Researcher: The target is an LPP20 family lipoprotein from Marinobacter, possibly just one domain, and the binder is an 86-residue minibinder.

Target sequence: MIRTTVKLMAAAVTAGLFAGCAGNAPSEQQSSTSGLPAWVITPGKLVPEGALAATECVPANASMSILKSKSTALARATLAQQIQVNVQAMDKTYQDLTENGAESASGSTFSSVSKQVTDQMLNGAITERVDYIPGPNETTQFCSMVVMAPEQNRKIFEQIIDRSNRQMSPDNEALLYQEFRAKRAAEELEDALEG

Starting design: SEYEEEVQELLALLMQAGRARASEYAEEGAEIEAFGYAYVDDDDNFHADFEVESNDPDVERKLRRFFRRIIRKARRRFRRILRKYQ

Here is the predicted structure of the unmutated complex.
């Protein structure tokens, strides 16, 4: 029975991630986003091409040091999951690039190594923003945005390729890199839910 | 365990899909306040819900519809995962 750990992480992440309350409108520099700052809702729009960003929030019920540590850890975990989804797309593309796809079962060539590589390199995701954000029901959230710079993303990609023990032409590697860094639309993520 | 990993991946994917849709409307200029959760309890029951408020009632309605749809799909996939490991 392992659902307790899944419940805790899922509940905390979920409550924090959508917890943009409109209480303090970010009126000046922000575009016409919702009442939440853009770095909370659309962090990926604020970073250079090839970078990854994620923002996670926790209830503001501890010291700032603790809140920053917790929300940063959650944001890094979200980056890891974003990478995992893109690596699954790499697996599908690689399967199409090989003649028969007979090498690995069900296209797990890169997914089988990606979690270890990502976990080892998550400290490369740097906390770029933190703030207290109004939450629902008169609550306050503390949010952290982490960014994985394009160079660091390239290194993660290269490590995944290296550990998969597959030889790649430059053209195939470039194609796989495009999958690795692609931003997934909601429709693609919805389709992935079905399997 | 493999069960735990598949459930965690499913829950993360569900939350990512919800965020992605909300972000798409926010990029179009909607003001959105949303909260959600998803988890599997100790008795293997799937729980998920999303709350949303927006300054645009059409966006609010479309988001609720989308959230219900992805929750339904995630619950169905959870049932398949559960059967796989029973």
């Amino acid at each position: 029975m392992i659902r307790t750990t899944v419940k805790l992480m899922a509940a905390a992440v979920t409550a924090g991630l959508f917890a943009g309350c409109a209480g303090n409108a970010p009126s000046e520099q922000q575009s016409s986003t919702s009442g939440l700052p853009a770095w909370v809702i659309t962090p990926g729009k604020l970073v250079p091409e090839g970078a990854l960003a994620a923002t996670e929030c926790v209830p503001a019920n501890a010291s700032m040091s603790i809140l920053k540590s917790k929300s940063t850890a959650l944001a890094r975990a979200t980056l890891a999951q974003q990478i995992q989804v893109n690596v699954q797309a790499m697996d599908k593309t690689y399967q199409d690039l090989t003649e028969n796809g007979a090498e690995s079962a069900s296209g797990s060539t890169f997914s089988s190594v990606s979690k270890q590589v990502t976990d080892q390199m998550l400290n490369g995701a740097i906390t770029e923003r933190v703030d207290y954000i109004p939450g629902p029901n008169e609550t306050t959230q503390f949010c952290s945005m982490v960014v994985m710079a394009p160079e660091q993303n390239r290194k993660i990609f290269e490590q995944i390729i290296d550990r998969s023990n597959r030889q790649m032409s430059p053209d195939n590697e470039a194609l796989l890199y495009q999958e690795f860094r692609a931003k997934r639309a909601a429709e693609e993520l919805e389709d992935a839910l079905e399997g | 365990s493999e069960y735990e990993e598949e459930v965690q991946e499913l829950l993360a994917l569900l939350m990512q899909a919800g965020r992605a849709r909300a972000s798409e409307y926010a990029e179009e200029g909607a003001e959105i306040e949303a909260f959600g959760y998803a988890y599997v309890d100790d008795d293997d029951n799937f729980h998920a819900d999303f709350e949303v408020e927006s300054n645009d009632p059409d966006v609010e309605r479309k988001l609720r519809r989308f959230f219900r749809r992805i929750i339904r799909k995630a619950r169905r996939r959870f049932r398949r995962i559960l059967r796989k490991y029973q």

How does the binder sit?

Modeller: All structures and binding effects here are computed, not measured. On binder helix 1, Leu13, Leu14, Ala17 and Ala20 lie along the target's last helix, from Ala186 to Leu193, while Arg19 pairs with target Glu56. Binder helix 2 offers Arg69 and Lys73 to the acidic patch of target Glu190 and Glu194. On strand 1, binder Phe35 rests against target Gly135 and Pro136.

Researcher: What do S23E in helix 1 and E33I in strand 1 do?

Modeller: The modelled interface improves, and this mutant becomes the incumbent, the design to beat. Position 23 trades a hydrogen bond to the target's Ile41 backbone for contact with its Thr42 and a salt bridge to its Lys183. Glu33 only grazed the target, whereas nonpolar Ile33 meets target Pro136. The binder also shifts, and either swap could be responsible.

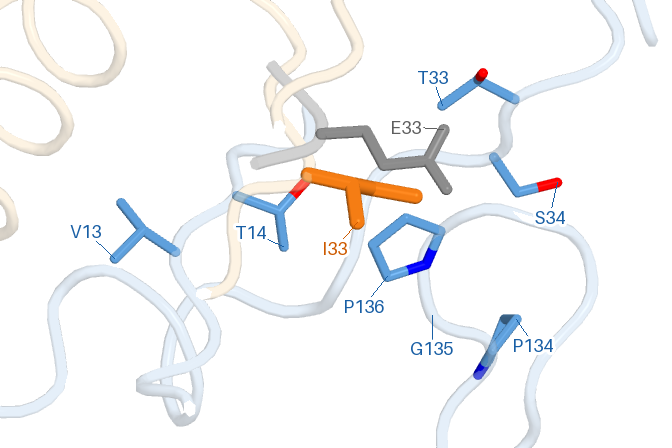
E33I near target Gly135 and Pro136, with the old side chain gray, the new one orange and target residues blue. Only one of the repeated predictions is pictured each time, with dashes for its possible hydrogen bonds; only those that persist from model to model count as bonds in the text.

Researcher: And E4D with A17R, both in helix 1?

Modeller: They are predicted to impair binding severely. Binder Glu4 hydrogen-bonded to target Thr4, and Ala17 lay against target Leu189, but the mutant cannot be placed reliably. Arginine may be too bulky and charged for that spot, or the shorter aspartate may fall out of reach.

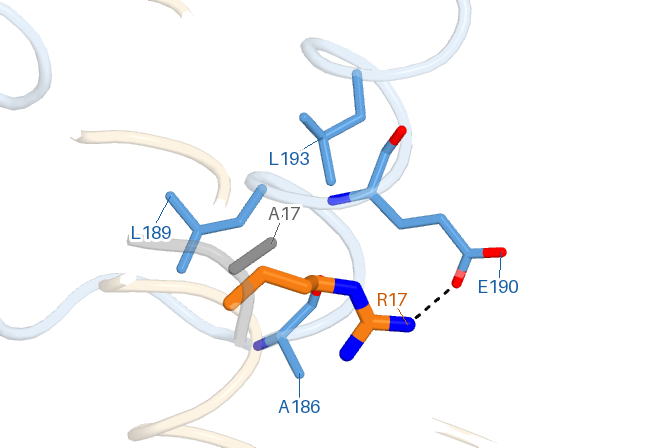
A17R beside target Ala186, Leu189, Glu190 and Leu193.

Researcher: What about R21Y and E23L on the same helix?

Modeller: The modelled interaction gets much weaker. Tyr21 keeps arginine's contact with target Ala186 and adds a hydrogen bond to target Glu190. Leu23 settles against target Ile41, but positions 23 and 27 both lose salt bridges to target Lys183. Those losses may contribute, though neither swap is isolated.

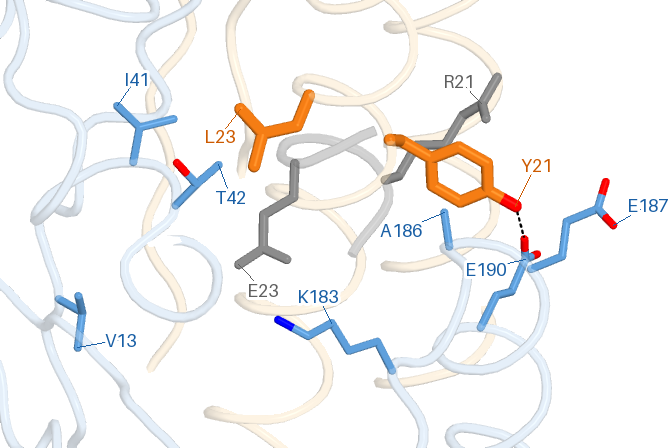
E23L and R21Y with target Ile41, Lys183, Ala186 and Glu190.

Researcher: How does R19L in helix 1 fare with I70L in helix 2?

Modeller: It is inferior by the score. Leu70 touches target Glu190 and Leu193 as isoleucine did. Leu19, however, gives up arginine's bonds to the target's Thr55 backbone and Glu56, and the binder moves. That site probably prefers a positive hydrogen-bond donor.

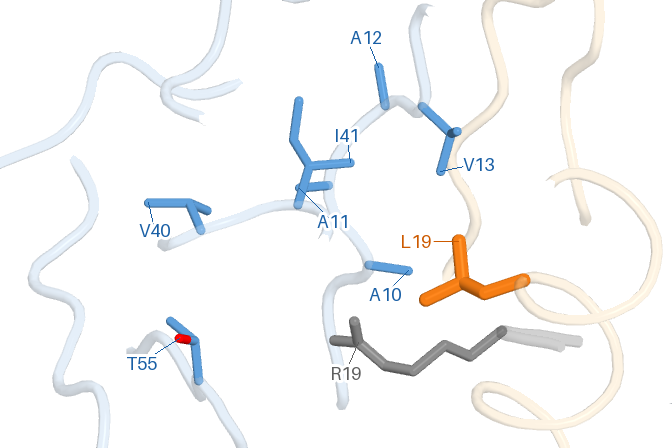
R19L near target Ala10, Val13 and Thr55.

Researcher: Suppose helix 2 takes K73Y and R80K.

Modeller: The modelled interface deteriorates sharply. Tyr73 still lies against target Glu190 and Glu194, but without lysine's salt bridges. Lys80 loses arginine's hydrogen bond to the target's Glu194 backbone. Tyrosine's added contact with target Leu193 seems poor compensation.

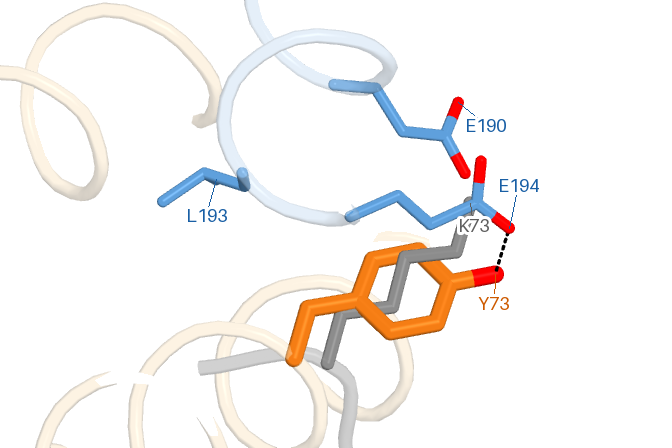
K73Y facing target Glu190, Leu193 and Glu194.

Researcher: What follows from L13E and M15L in helix 1?

Modeller: They are predicted to diminish binding greatly. Leu13 nestled among target Leu189, Ala192 and Leu193, while Glu13 meets target Gln81 in an altered pose. Leu15 only brushes target Leu8, where methionine packed. Putting a charge against a hydrophobic patch is the likelier problem.

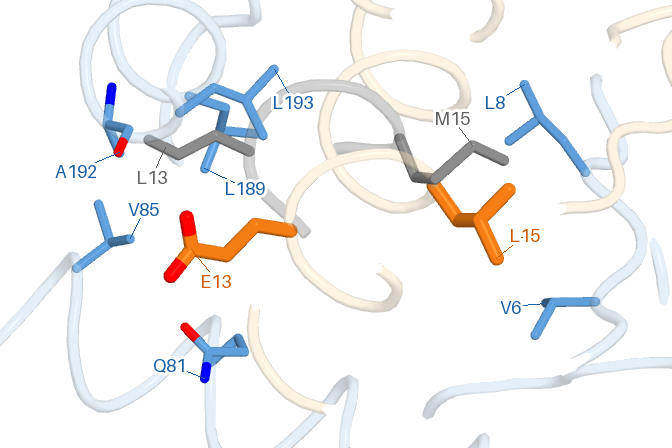
L13E and M15L with target Leu8, Gln81, Leu189 and Leu193.

Researcher: And E4A in helix 1 with A74K in helix 2?

Modeller: That mutant is far inferior by the score and has no dependable pose. Alanine cannot supply Glu4's hydrogen bond to target Thr4, and lysine may crowd target Leu193, which Ala74 skimmed. Both explanations are tentative.

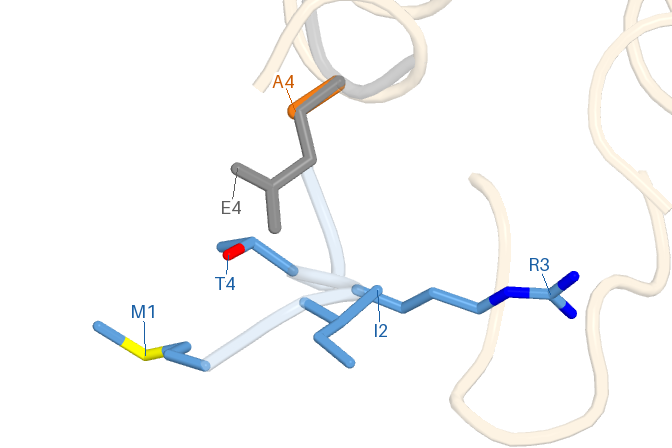
E4A, laid onto the earlier design's pose, near target Arg3 and Thr4.

Researcher: What of I32P in strand 1 and D42F in a loop?

Modeller: Predicted binding is about the same, so the incumbent stays. Proline, which lacks an amide hydrogen, loses Ile32's backbone bond with target Thr14. Phe42 leans on target Arg3, whereas Asp42 hardly reached target Thr5. Loss and gain may cancel.

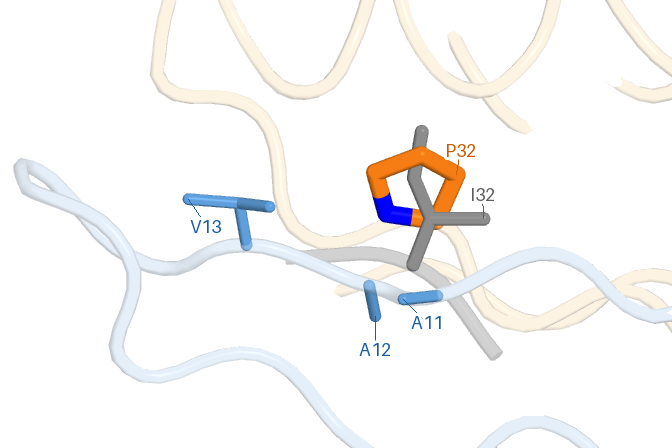
I32P, with the old binder laid onto the new pose, near target Ala11, Ala12 and Val13.

Researcher: How about A34V in strand 1 with A74Y in helix 2?

Modeller: The modelled interaction gets far weaker. Ala34 lightly touched target Ala11 to Val13, as Ala74 did target Leu193. With both enlarged, no trustworthy placement emerges, which suggests that at least one site lacks room.

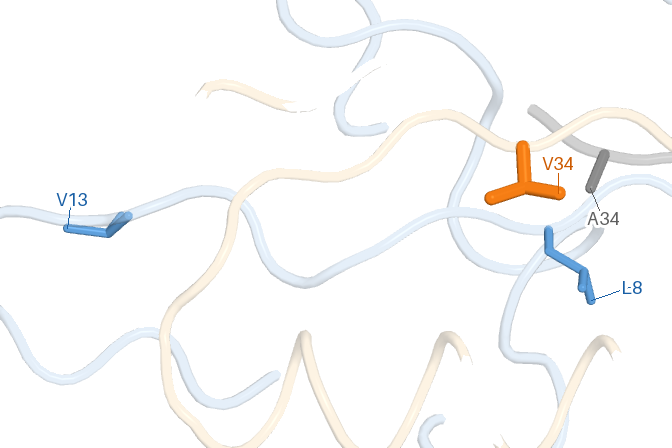
A34V beside target Leu8 and Val13.

Researcher: What happens with A17M and A26S in helix 1?

Modeller: The modelled interface deteriorates. Met17 extends beyond the target's Leu189 to its Glu190 and Leu193, while Ser26 loses a faint contact with target Ile41. Binder Leu14 and Ile70 come away from the target helix, so methionine may be displacing its neighbours.

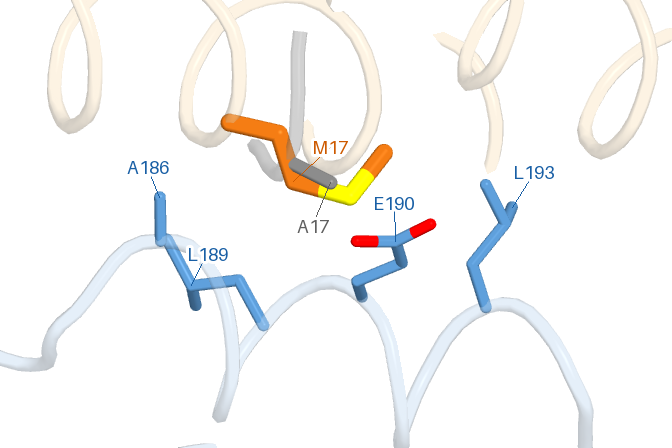
A17M among target Leu189, Glu190 and Leu193.

Researcher: And E23A in helix 1 with I32V in strand 1?

Modeller: The score is essentially level, and neither swap is kept. Ala23 gives up the salt bridge to target Lys183, and Val32 loses the backbone bond to target Thr14. Apparently neither interaction is essential.

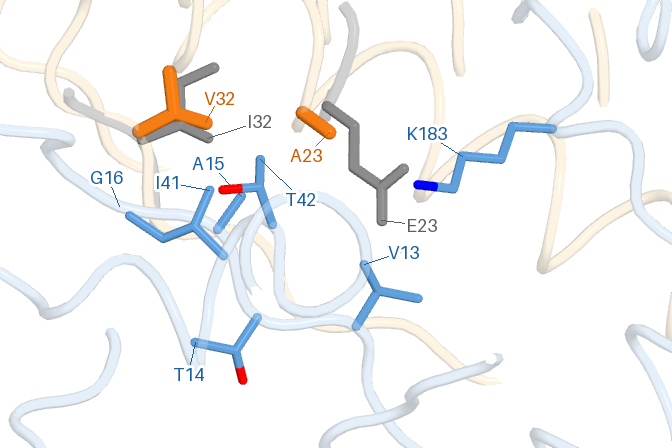
I32V and E23A with target Thr14, Ile41, Thr42 and Lys183.

Researcher: What does L10A do alongside E23S, which restores the original serine in helix 1?

Modeller: The pair is predicted to boost binding greatly, giving a new incumbent. Ala10, like leucine, only grazes target Leu193, and Ser23 drops the bridge to target Lys183. Elsewhere, binder Lys73 and Ala74 replace Leu14 and Ile70 against target Leu193, and binder Glu51 reaches target Pro136. A smaller residue 10 may let the helices repack, but the swapped residues' own contacts don't explain the gain.

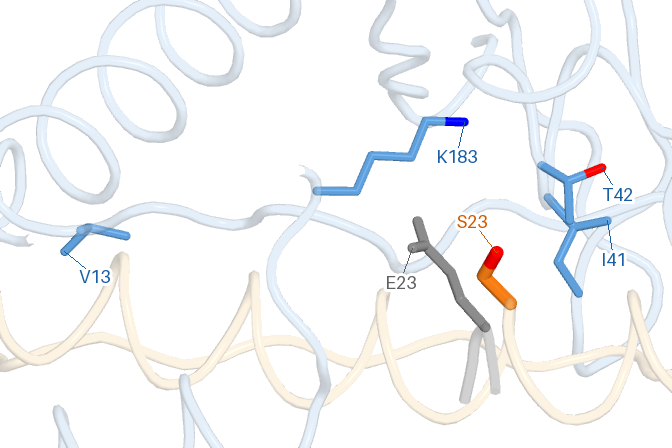
E23S near target Ile41, Thr42 and Lys183.

Researcher: Take E51I in strand 2 with I70P in helix 2.

Modeller: This is predicted to impair binding heavily. Glu51 rested on target Pro136 and Ile70 on target Glu190, but the mutant's placement is uncertain. Proline may disrupt the helix carrying the binder's positive charges, although E51I could also matter.

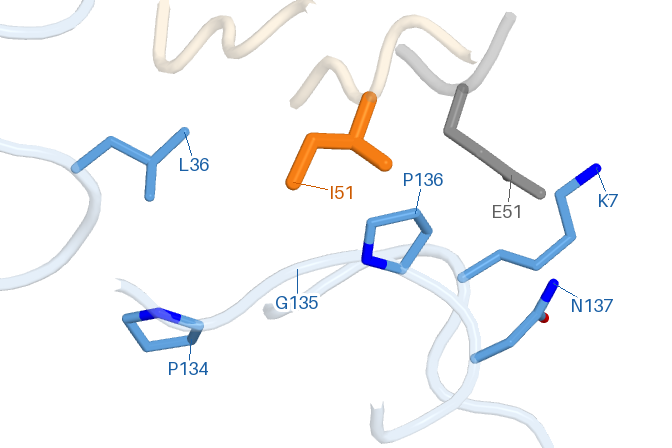
E51I beside target Pro136 and Asn137.

Researcher: Where do Q16H and E24M in helix 1 lead?

Modeller: The modelled interface deteriorates markedly. His16 stays against target Gln82 and Leu189 but loses glutamine's packing and hydrogen bond with target Gln81. Met24 cannot reproduce Glu24's bond to the target's Ala186 backbone, and binder Glu9 releases target Gln88. The combined losses plausibly loosen the helix's hold.

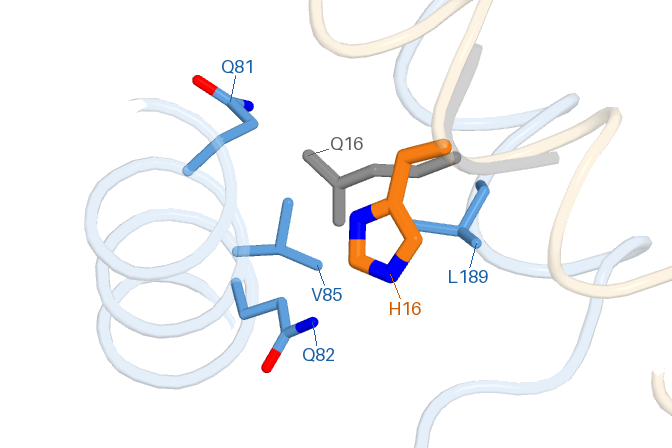
Q16H with target Gln81, Gln82, Val85 and Leu189.

Researcher: And Q16L with R19K, also in helix 1?

Modeller: The modelled interaction gets stronger, and both swaps enter the incumbent. Leu16 forgoes glutamine's hydrogen bond but still packs against target Gln81, Gln82 and Leu189. In a shifted pose, Lys19 keeps the salt bridge to target Glu56 and regains the bond to the target's Thr55 backbone. Packing may matter more than polarity at position 16, though the credit cannot be divided.

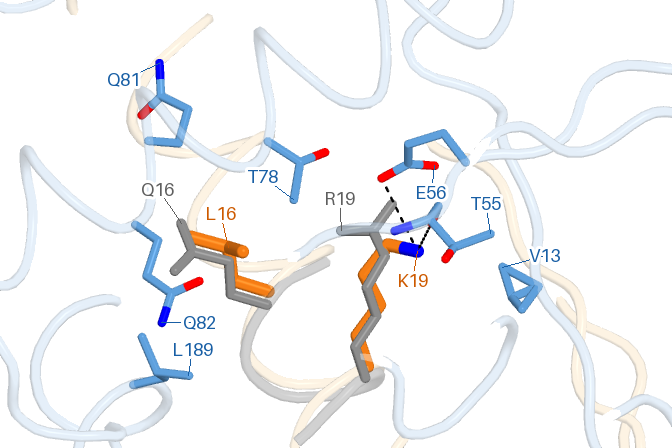
R19K and Q16L with target Thr55, Glu56, Gln81, Gln82 and Leu189.

Researcher: What about S23A in helix 1 and G36I in strand 1?

Modeller: Predicted binding hardly changes, so the incumbent stands. Ala23 skims target Ile41 and Thr42 much as serine did, while Ile36 loses glycine's faint contacts with target Ala10 to Val13. Binder Glu51 gains a hydrogen bond to target Asn137, without evident benefit.

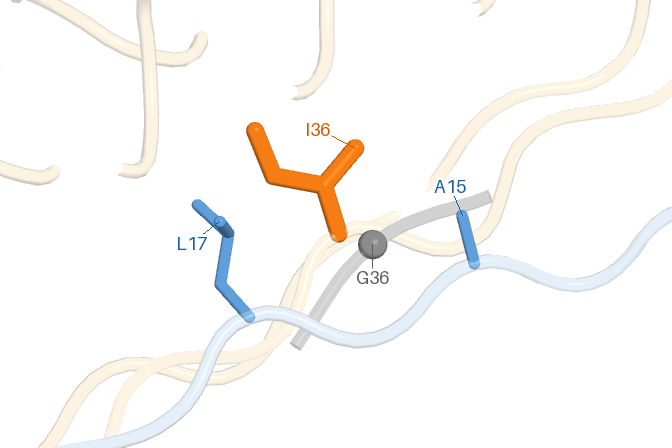
G36I near target Ala15 and Leu17.

Researcher: How do A30E in a loop and I70V in helix 2 compare?

Modeller: They are predicted to diminish binding and are dropped. Ala30 brushed target Leu17, whereas Glu30 finds no lasting partner. Val70 retains contact with target Glu190 and adds target Leu193, so the contacts offer no clear explanation.

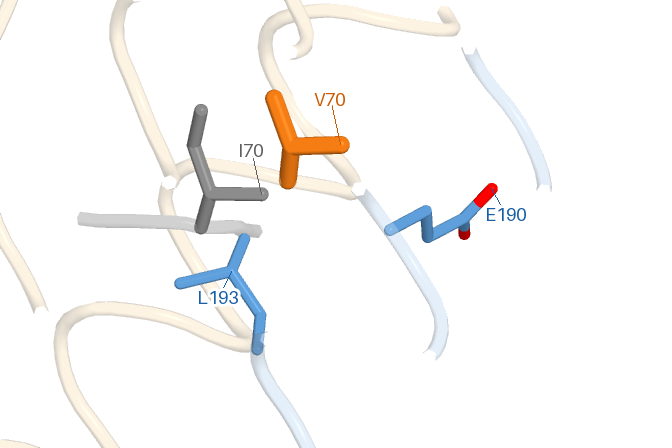
I70V facing target Glu190 and Leu193.

Researcher: Which design is best overall?

Modeller: The one carrying L10A, Q16L, R19K and E33I. It is far superior to the start by the score, and its interface is predicted with confidence.

Final design: SEYEEEVQEALALLMLAGKARASEYAEEGAEIIAFGYAYVDDDDNFHADFEVESNDPDVERKLRRFFRRIIRKARRRFRRILRKYQ

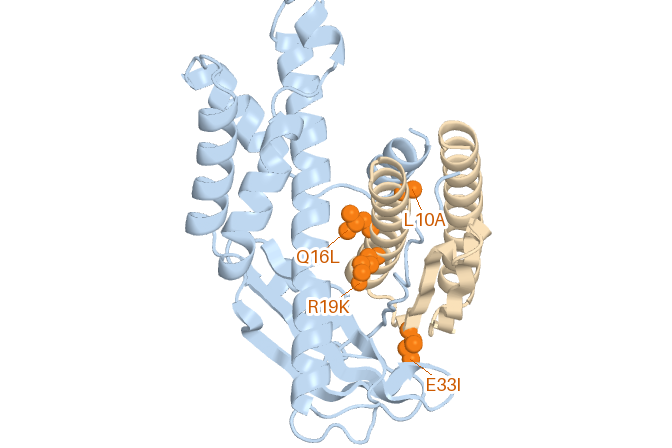
The whole final complex, with the target pale blue, the binder pale orange and side chains that differ from the start as orange spheres.

Researcher: What does this target want from a binder?

Modeller: The predictions favor a nonpolar face on binder helix 1, with Leu13, Leu16 and a small Ala17 against the target's patch around Leu189 and Leu193. They favor positive side chains at binder position 19, for target Glu56, and at 69 and 73, for the target's Glu190 and Glu194 patch. Binder Glu24, Arg77 and Arg80 bond to the target backbone. Binder strand 1 pairs with the target's N-terminal stretch and sets Phe35 against target Pro136.

Because the swaps come in pairs, individual preferences remain inferences. Alanine appears to suit binder positions 10, 34 and 74, and position 23 needs no salt bridge. The predictions argue against charge at 13, bulk at 17 or 74, loss of positive charge at 19 or 73, and proline within helix 2.